Engineer: The target is glia maturation factor from Tetrapoda, with the sequence: MNPLNISPDELKMELPERQPRFVVYSYKYVHDDGRVSYPLCFIFSSPVGCKPEQQMMYAGSKNRLVQTAELTKVFEIRTTDDLTEAWLQEKLAFFR

The starting design is a 77-residue minibinder: QYYFNFVAVKRKGGSYTRRYEFEFDLDDDPDNPIRIIMIFNFEVDDDDDDDDDIEKRFEASRRRAKRLFALFIRALQ

Predicted structure:
């Protein structure tokens, strides 16, 4: 990890704790064989305490955004604290 | 109605981050916009310090963000 890149832990500081957000994030991923890629991650931050109306509008919009843009690495968090490098690496390991 | 904002973040070494913000007033309601943050991290090899390489990477990042914004606008209209 290059400490000058915006890391997942730094990214969570950009997210409001009580408002929903979408994040499109190009993460530097080092595979087991040393290959480096930059998967495009789509993260729906839907924290507890959001206004129900906002949460419903974002949830509906998420489905439309994912379908139309054909996004594949789509993840959801329920608290901004969930957004860590370990969490993201675990999610991305599924895609190899 | 939508809004596109760009904030460049300079980093030391060969590491760069481009940050974009997208905001869309769903159903023309400015009180409840959909907000999307886009962050592209990339590195430029130290072998050459080629300014043309950096500019090409920045422009590719900008085109990628614009393409996504166009898709997102279509999806939300």
């Amino acid at each position: 990890m290059n400490p000058l890149n915006i890391s997942p832990d730094e990214l969570k500081m950009e997210l409001p704790e009580r408002q929903p957000r979408f994040v499109v994030y190009s993460y530097k991923y080092v595979h087991d064989d040393g290959r480096v890629s930059y998967p495009l991650c789509f993260i729906f931050s839907s924290p507890v305490g959001c206004k129900p109306e906002q949460q419903m509008m974002y949830a509906g919009s998420k489905n439309r955004l994912v379908q139309t843009a054909e996004l594949t690495k789509v993840f959801e968090i329920r608290t901004t604290d969930d957004l860590t490098e370990a969490w993201l690496q675990e999610k991305l390991a599924f895609f190899r | 109605q939508y809004y596109f904002n760009f904030v460049a973040v300079k980093r030391k070494g060969g590491s760069y981050t481009r940050r974009y913000e997208f905001e869309f007033d769903l159903d023309d309601d400015p009180d409840n916009p959909i907000r999307i943050i886009m962050i592209f991290n990339f590195e430029v090899d130290d072998d050459d310090d080629d300014d043309d390489d950096i500019e090409k990477r920045f422009e590719a990042s900008r085109r990628r963000a614009k393409r996504l914004f166009a898709l997102f606008i279509r999806a939300l209209q």

How does it sit on the target?

Analyst: Every structure and binding outcome here is a prediction from a modelled interface, not a measurement. The binder's second strand pairs with a target strand, with binder R35, I37 and I39 forming backbone hydrogen bonds to target F22, V24 and S26. On the binder's helix, L71, F72, A75 and L76 lie against the target helix that includes R64, L65 and A69. Salt bridges join binder R19 to target E14 and binder E43 to target K28.

Engineer: Is the binder variant with K12E, R35K, I39M and Q77M predicted to bind worse than the start?

Analyst: No, they're comparable, so the start remains the running best. Binder M39 keeps the strand pairing and extends to target L11 and E14, while binder E12 largely lets go of target L4. The other two mutations preserve their contacts.

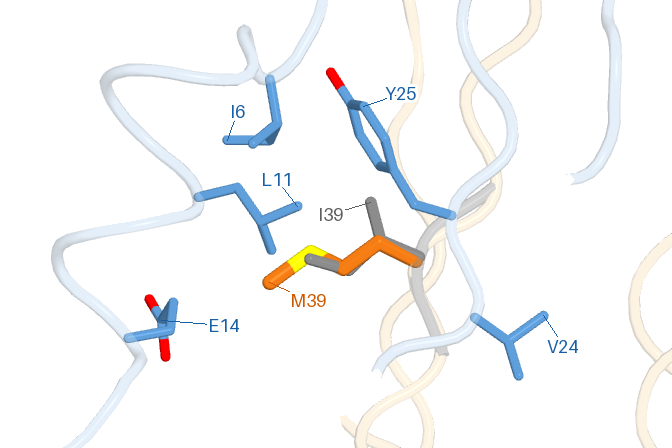
I39M beside target I6, L11, E14 and Y25, with the old side chain gray, the new one orange and target residues blue. In every panel, a dashed line is a polar contact in that particular model; some don't hold up in repeat predictions, and the text doesn't count them.

Engineer: Do R11Y and A75L raise, lower or preserve predicted binding?

Analyst: They lower predicted binding sharply. Binder Y11 rests on target L4 as the arginine does. Binder A75, however, nestles against target R64, L65 and T68, and leucine retains only L65, also losing a backbone hydrogen bond to R64. A larger side chain may not fit between the helices.

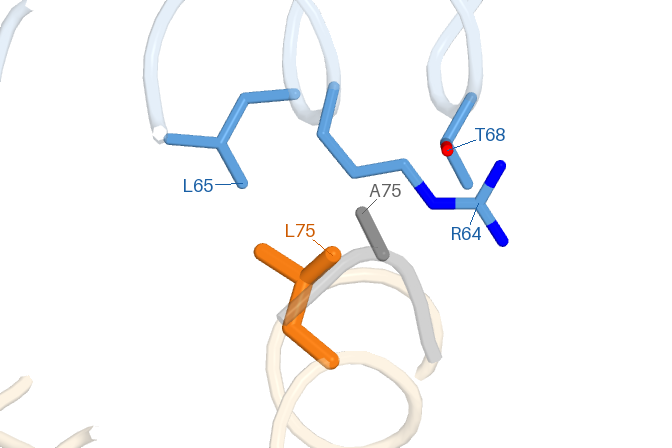
A75L beside target R64, L65 and T68.

Engineer: Is weaker binding expected with L71F and F72L?

Analyst: Yes, much weaker binding is expected. Binder position 71 still meets target A69. Binder F72 spans target V24, L65 and A69, whereas leucine reaches only L65, suggesting that the broad ring helps bridge the target's strand and helix.

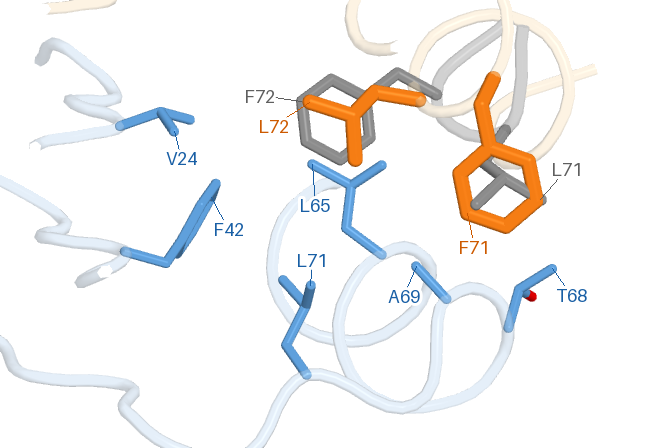
F72L and L71F beside target V24, L65 and A69.

Engineer: Is the variant with G13A, I34H, I39L and Q77R worse than the running best?

Analyst: Yes, it is predicted to bind far worse. The strand slips in register, with binder L39 pairing to target F22 and V24 instead of V24 and S26. Binder H34 leaves the isoleucine's site on target F22, Y58 and S61 for M57, and binder R77 loses the hydrogen bond to target R64. No single mutation can be blamed for the shift.

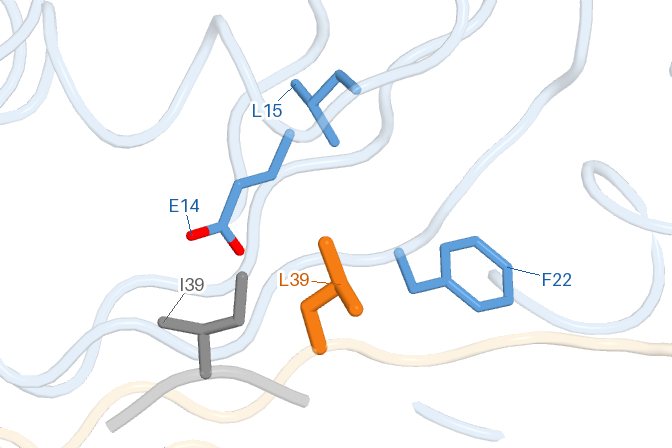
I39L near target E14, L15 and F22, with the old binder laid onto the new pose.

Engineer: What do N32R and I39V do to binding?

Analyst: They preserve it in the prediction. Binder R32 stays against target M57. Binder V39, beta-branched like isoleucine and well suited to a strand, keeps both the pairing and the packing with target I6 and Y25.

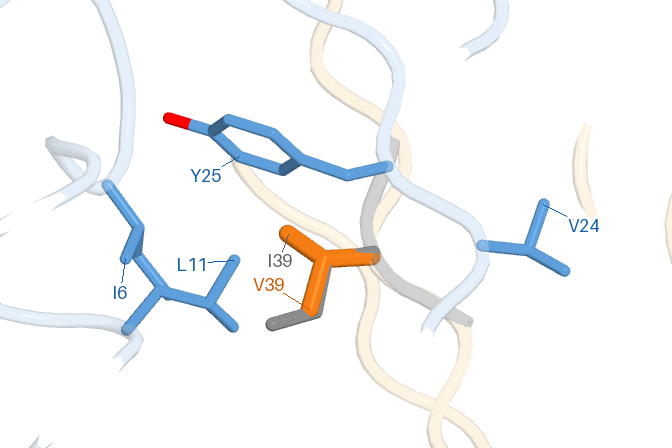
I39V beside target I6, L11, V24 and Y25.

Engineer: Should one expect K12R, T17S, N32R and R35V to weaken binding?

Analyst: No, comparable binding is expected. Binder V35 removes a positive charge beside target R21 and keeps its backbone bonds, yet the variant gains nothing overall. Binder S17 trades packing on target I6 for a hydrogen bond to the backbone of target L4, and both new arginines retain the old contacts.

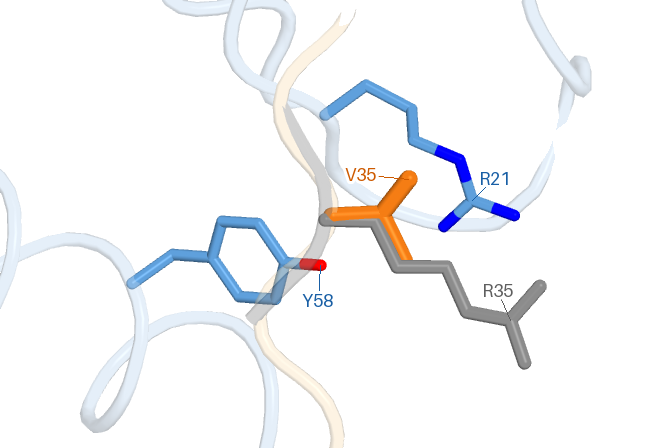
R35V beside target R21 and Y58.

Engineer: Is the V7I and K10R variant predicted to be worse at binding?

Analyst: No, the two designs are predicted to be comparable. Binder position 7 has no lasting contact either way, and binder R10 picks up target N5 without evident benefit.

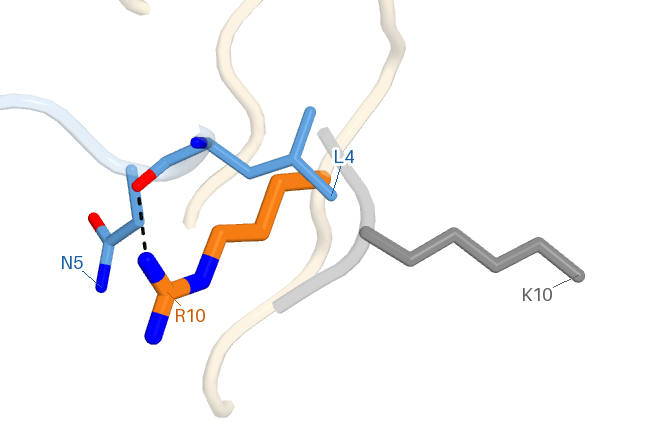
K10R beside target L4 and N5.

Engineer: Do N32R and I73D raise, lower or preserve predicted binding?

Analyst: They raise predicted binding, and this variant becomes the running best. Binder position 32 still meets target M57, and position 73 has no stable contact before or after. The changes appear elsewhere: binder D27 gains a salt bridge to target R64, and binder I34 and I36 gain target M57 and L65, respectively, while packing on target S61 is lost. The effect may be indirect. Earlier variants containing N32R make no headway, which hints at I73D without isolating it.

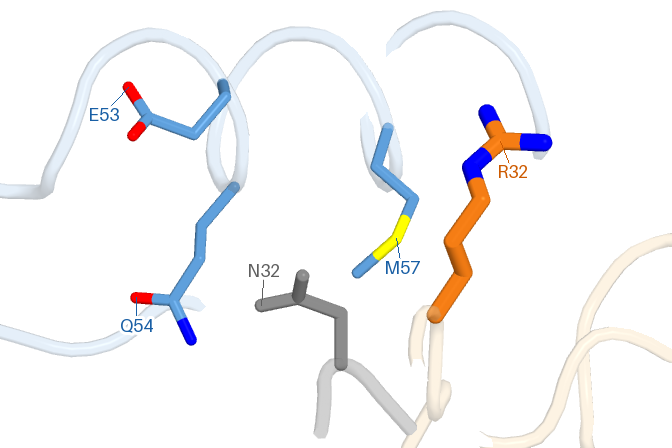
N32R beside target E53, Q54 and M57.

Engineer: Is weaker binding predicted on adding R19T and N41Q?

Analyst: Yes, weaker binding is predicted. Short, neutral threonine cannot replace binder R19's salt bridge to target E14, a plausible cause. Binder Q41 keeps hydrogen bonds to the target backbone but stops packing against target N5.

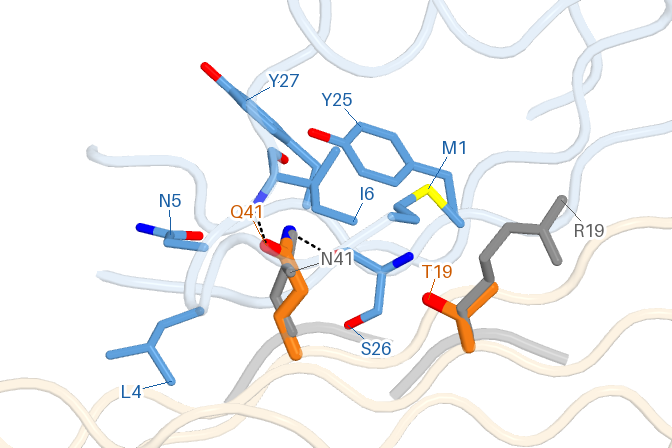
N41Q and R19T beside target N5, I6 and S26.

Engineer: Is the F40Y and A75Y variant worse than the running best?

Analyst: Yes, its modelled binding is far worse. Binder Y40 keeps target S26 and L40, but binder Y75 holds only target T68, giving up R64 and L65. The salt bridge from binder D27 also disappears. As with leucine, bulk at position 75 seems to unseat the helix.

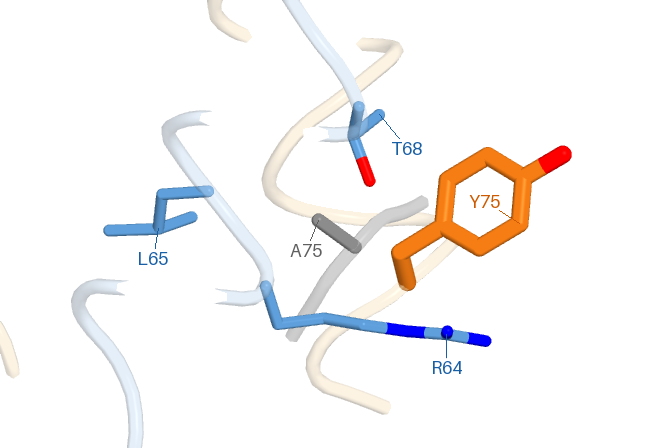
A75Y beside target R64, L65 and T68.

Engineer: How does binding respond to D27T, R35K, M38R and E43D?

Analyst: It is predicted to fall steeply, and the binder cannot be placed reliably, so its new contacts are unknown. In the running best, binder D27 and E43 form salt bridges and binder M38 covers target V24. Disturbing those bridges or putting a charge against that valine could be costly, but this is conjecture.

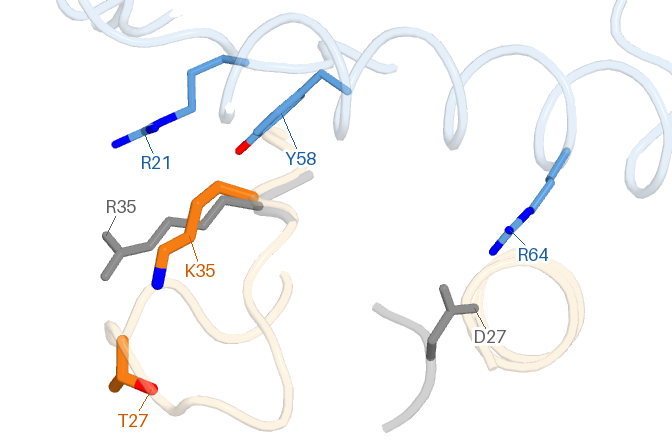
R35K and D27T with target R21, Y58 and R64.

Engineer: Would the variant with F6R, K10R, D50A and L71K be expected to bind less well?

Analyst: No, better binding is expected, and all four mutations join the running best. Binder K71 keeps target A69 but loses the leucine's contact with target T68. The other three positions have no persistent target contact before or after, so the contacts don't explain the gain.

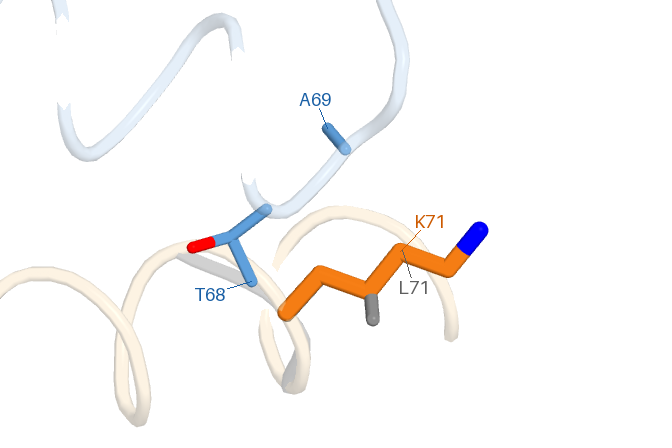
L71K beside target T68 and A69.

Engineer: Is the S15A and I39V variant worse than this running best?

Analyst: No, predicted binding is comparable. Binder A15 loses the serine's hydrogen bond to target N5, while the backbone of binder Y16 gains one, perhaps compensating. Binder V39 keeps the isoleucine's contacts and adds target L11.

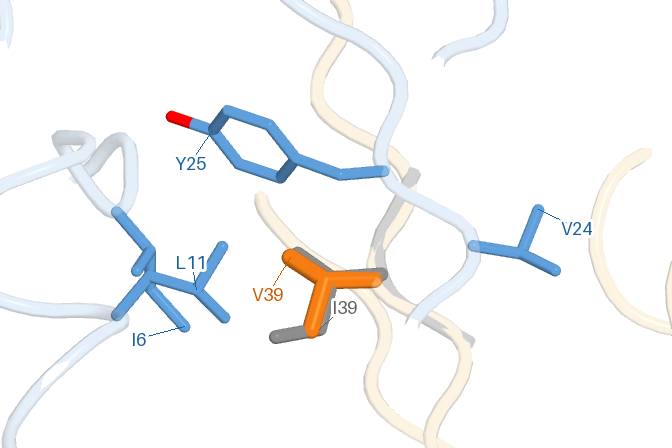
I39V among target I6, L11, V24 and Y25.

Engineer: Do Q1D, R19E, E43Q and R64Q raise, lower or preserve modelled binding?

Analyst: They lower it in the prediction. Binder E19 now faces target E14 with a like charge, and binder Q43 loses the salt bridge to target K28. Binder Q64 only grazes target L40, and position 1 remains uninvolved. Losing two charge pairs is the likeliest explanation, though their shares can't be separated.

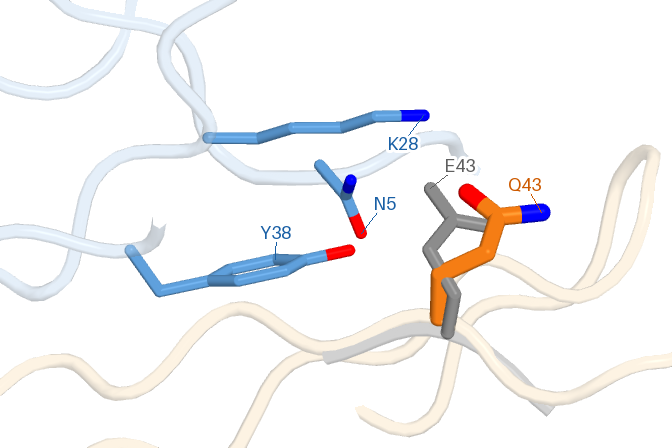
E43Q beside target N5, K28 and Y38.

Engineer: Would weaker binding be expected from R6K, S15G, R19T and K71L?

Analyst: Yes, weaker binding is expected. Binder T19 again forfeits the bridge to target E14, and binder G15 loses the hydrogen bond to target N5. Binder L71 regains target T68, while position 6 stays out of the interface. Every variant replacing binder R19 fares worse, although each carries other mutations too.

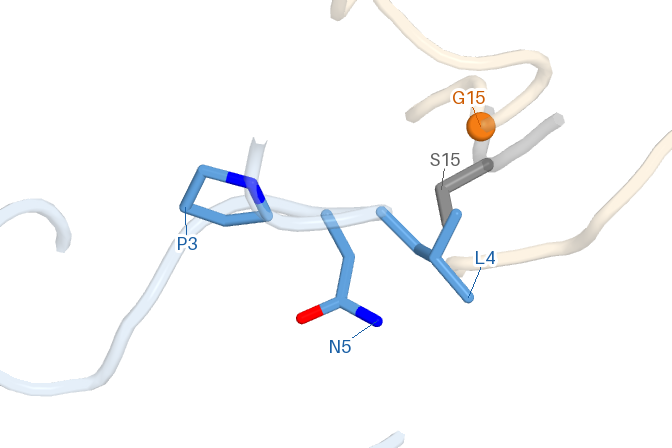
S15G beside target P3, L4 and N5.

Engineer: Is the D31E and R35V variant predicted to be worse at binding?

Analyst: No, computed binding is about the same. Binder position 31 has no settled contact either way. Binder V35 again keeps its backbone bonds and its packing on target R21, so the arginine's apparent repulsion there probably costs little.

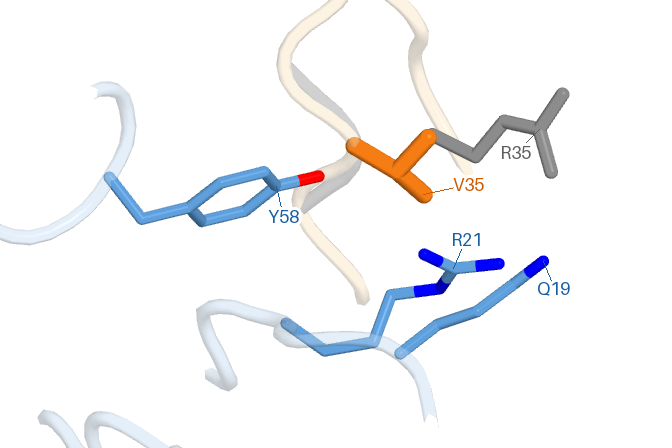
R35V beside target Q19, R21 and Y58.

Engineer: What does combining R35V with I39V do to binding?

Analyst: It preserves predicted binding. Both valines maintain the strand pairing, and binder V39 adds target L11. Elsewhere the changes are mixed: binder K71 gains target T68, for example, while binder A75 loses target L65.

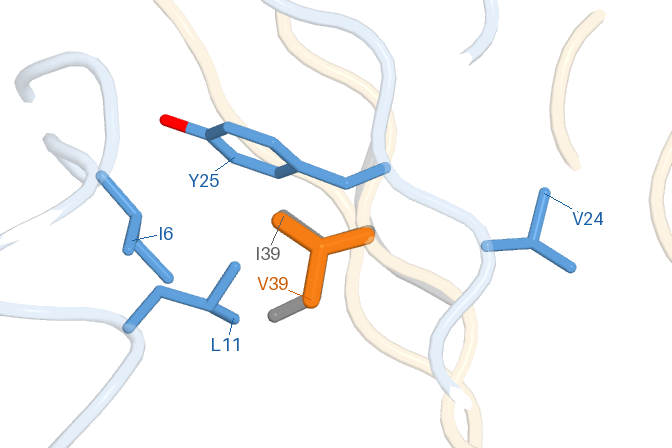
I39V with target I6, L11, V24 and Y25.

Engineer: Should one expect I36W and L76F to weaken binding?

Analyst: Yes, much weaker binding is expected. Binder W36 adds target V24 and F42 to the isoleucine's F22 and L65. Binder F76 spreads from target L65 onto S61 and R64 but loses its backbone hydrogen bond to R64, and binder A75 no longer packs against that arginine. The larger rings touch more of the target, but may crowd a region that is already filled.

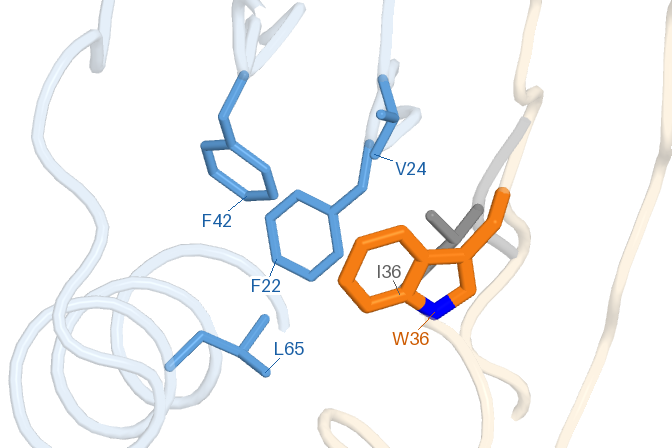
I36W beside target F22, V24, F42 and L65.

Engineer: Which design comes out best overall?

Analyst: The one carrying N32R and I73D together with F6R, K10R, D50A and L71K. It is predicted to bind better than the start, with a confidently modelled interface. Its sequence is: QYYFNRVAVRRKGGSYTRRYEFEFDLDDDPDRPIRIIMIFNFEVDDDDDADDDIEKRFEASRRRAKRLFAKFDRALQ

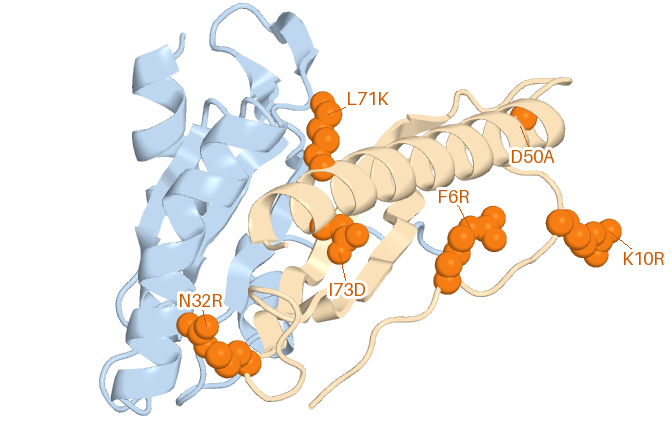
The final complex, with the target pale blue, the binder pale orange and side chains that differ from the start as orange spheres.

Engineer: What does this target want from a binder?

Analyst: The predictions favor a strand held in register, with binder positions 35, 37 and 39 paired to target F22, V24 and S26. Those bonds use the backbone and leave some freedom: arginine, lysine or valine serves at 35, and isoleucine, valine or methionine at 39.

Beside the strand, they favor moderately sized hydrophobic side chains at binder I34, I36, M38 and L76, an aromatic ring at F72 and a small residue at A75. Around that core, they favor complementary charges, pairing binder R19, D27 and E43 with target E14, R64 and K28, respectively. Both improvements include mutations with no direct target contact, so such positions deserve attention too.

Because the mutations come in groups, these preferences are inferences. On that footing, the predictions argue against added bulk at binder 36, 75 and 76, a smaller side chain at 72, polar or charged residues at 34 and 38, and the loss of the positive charge at 19.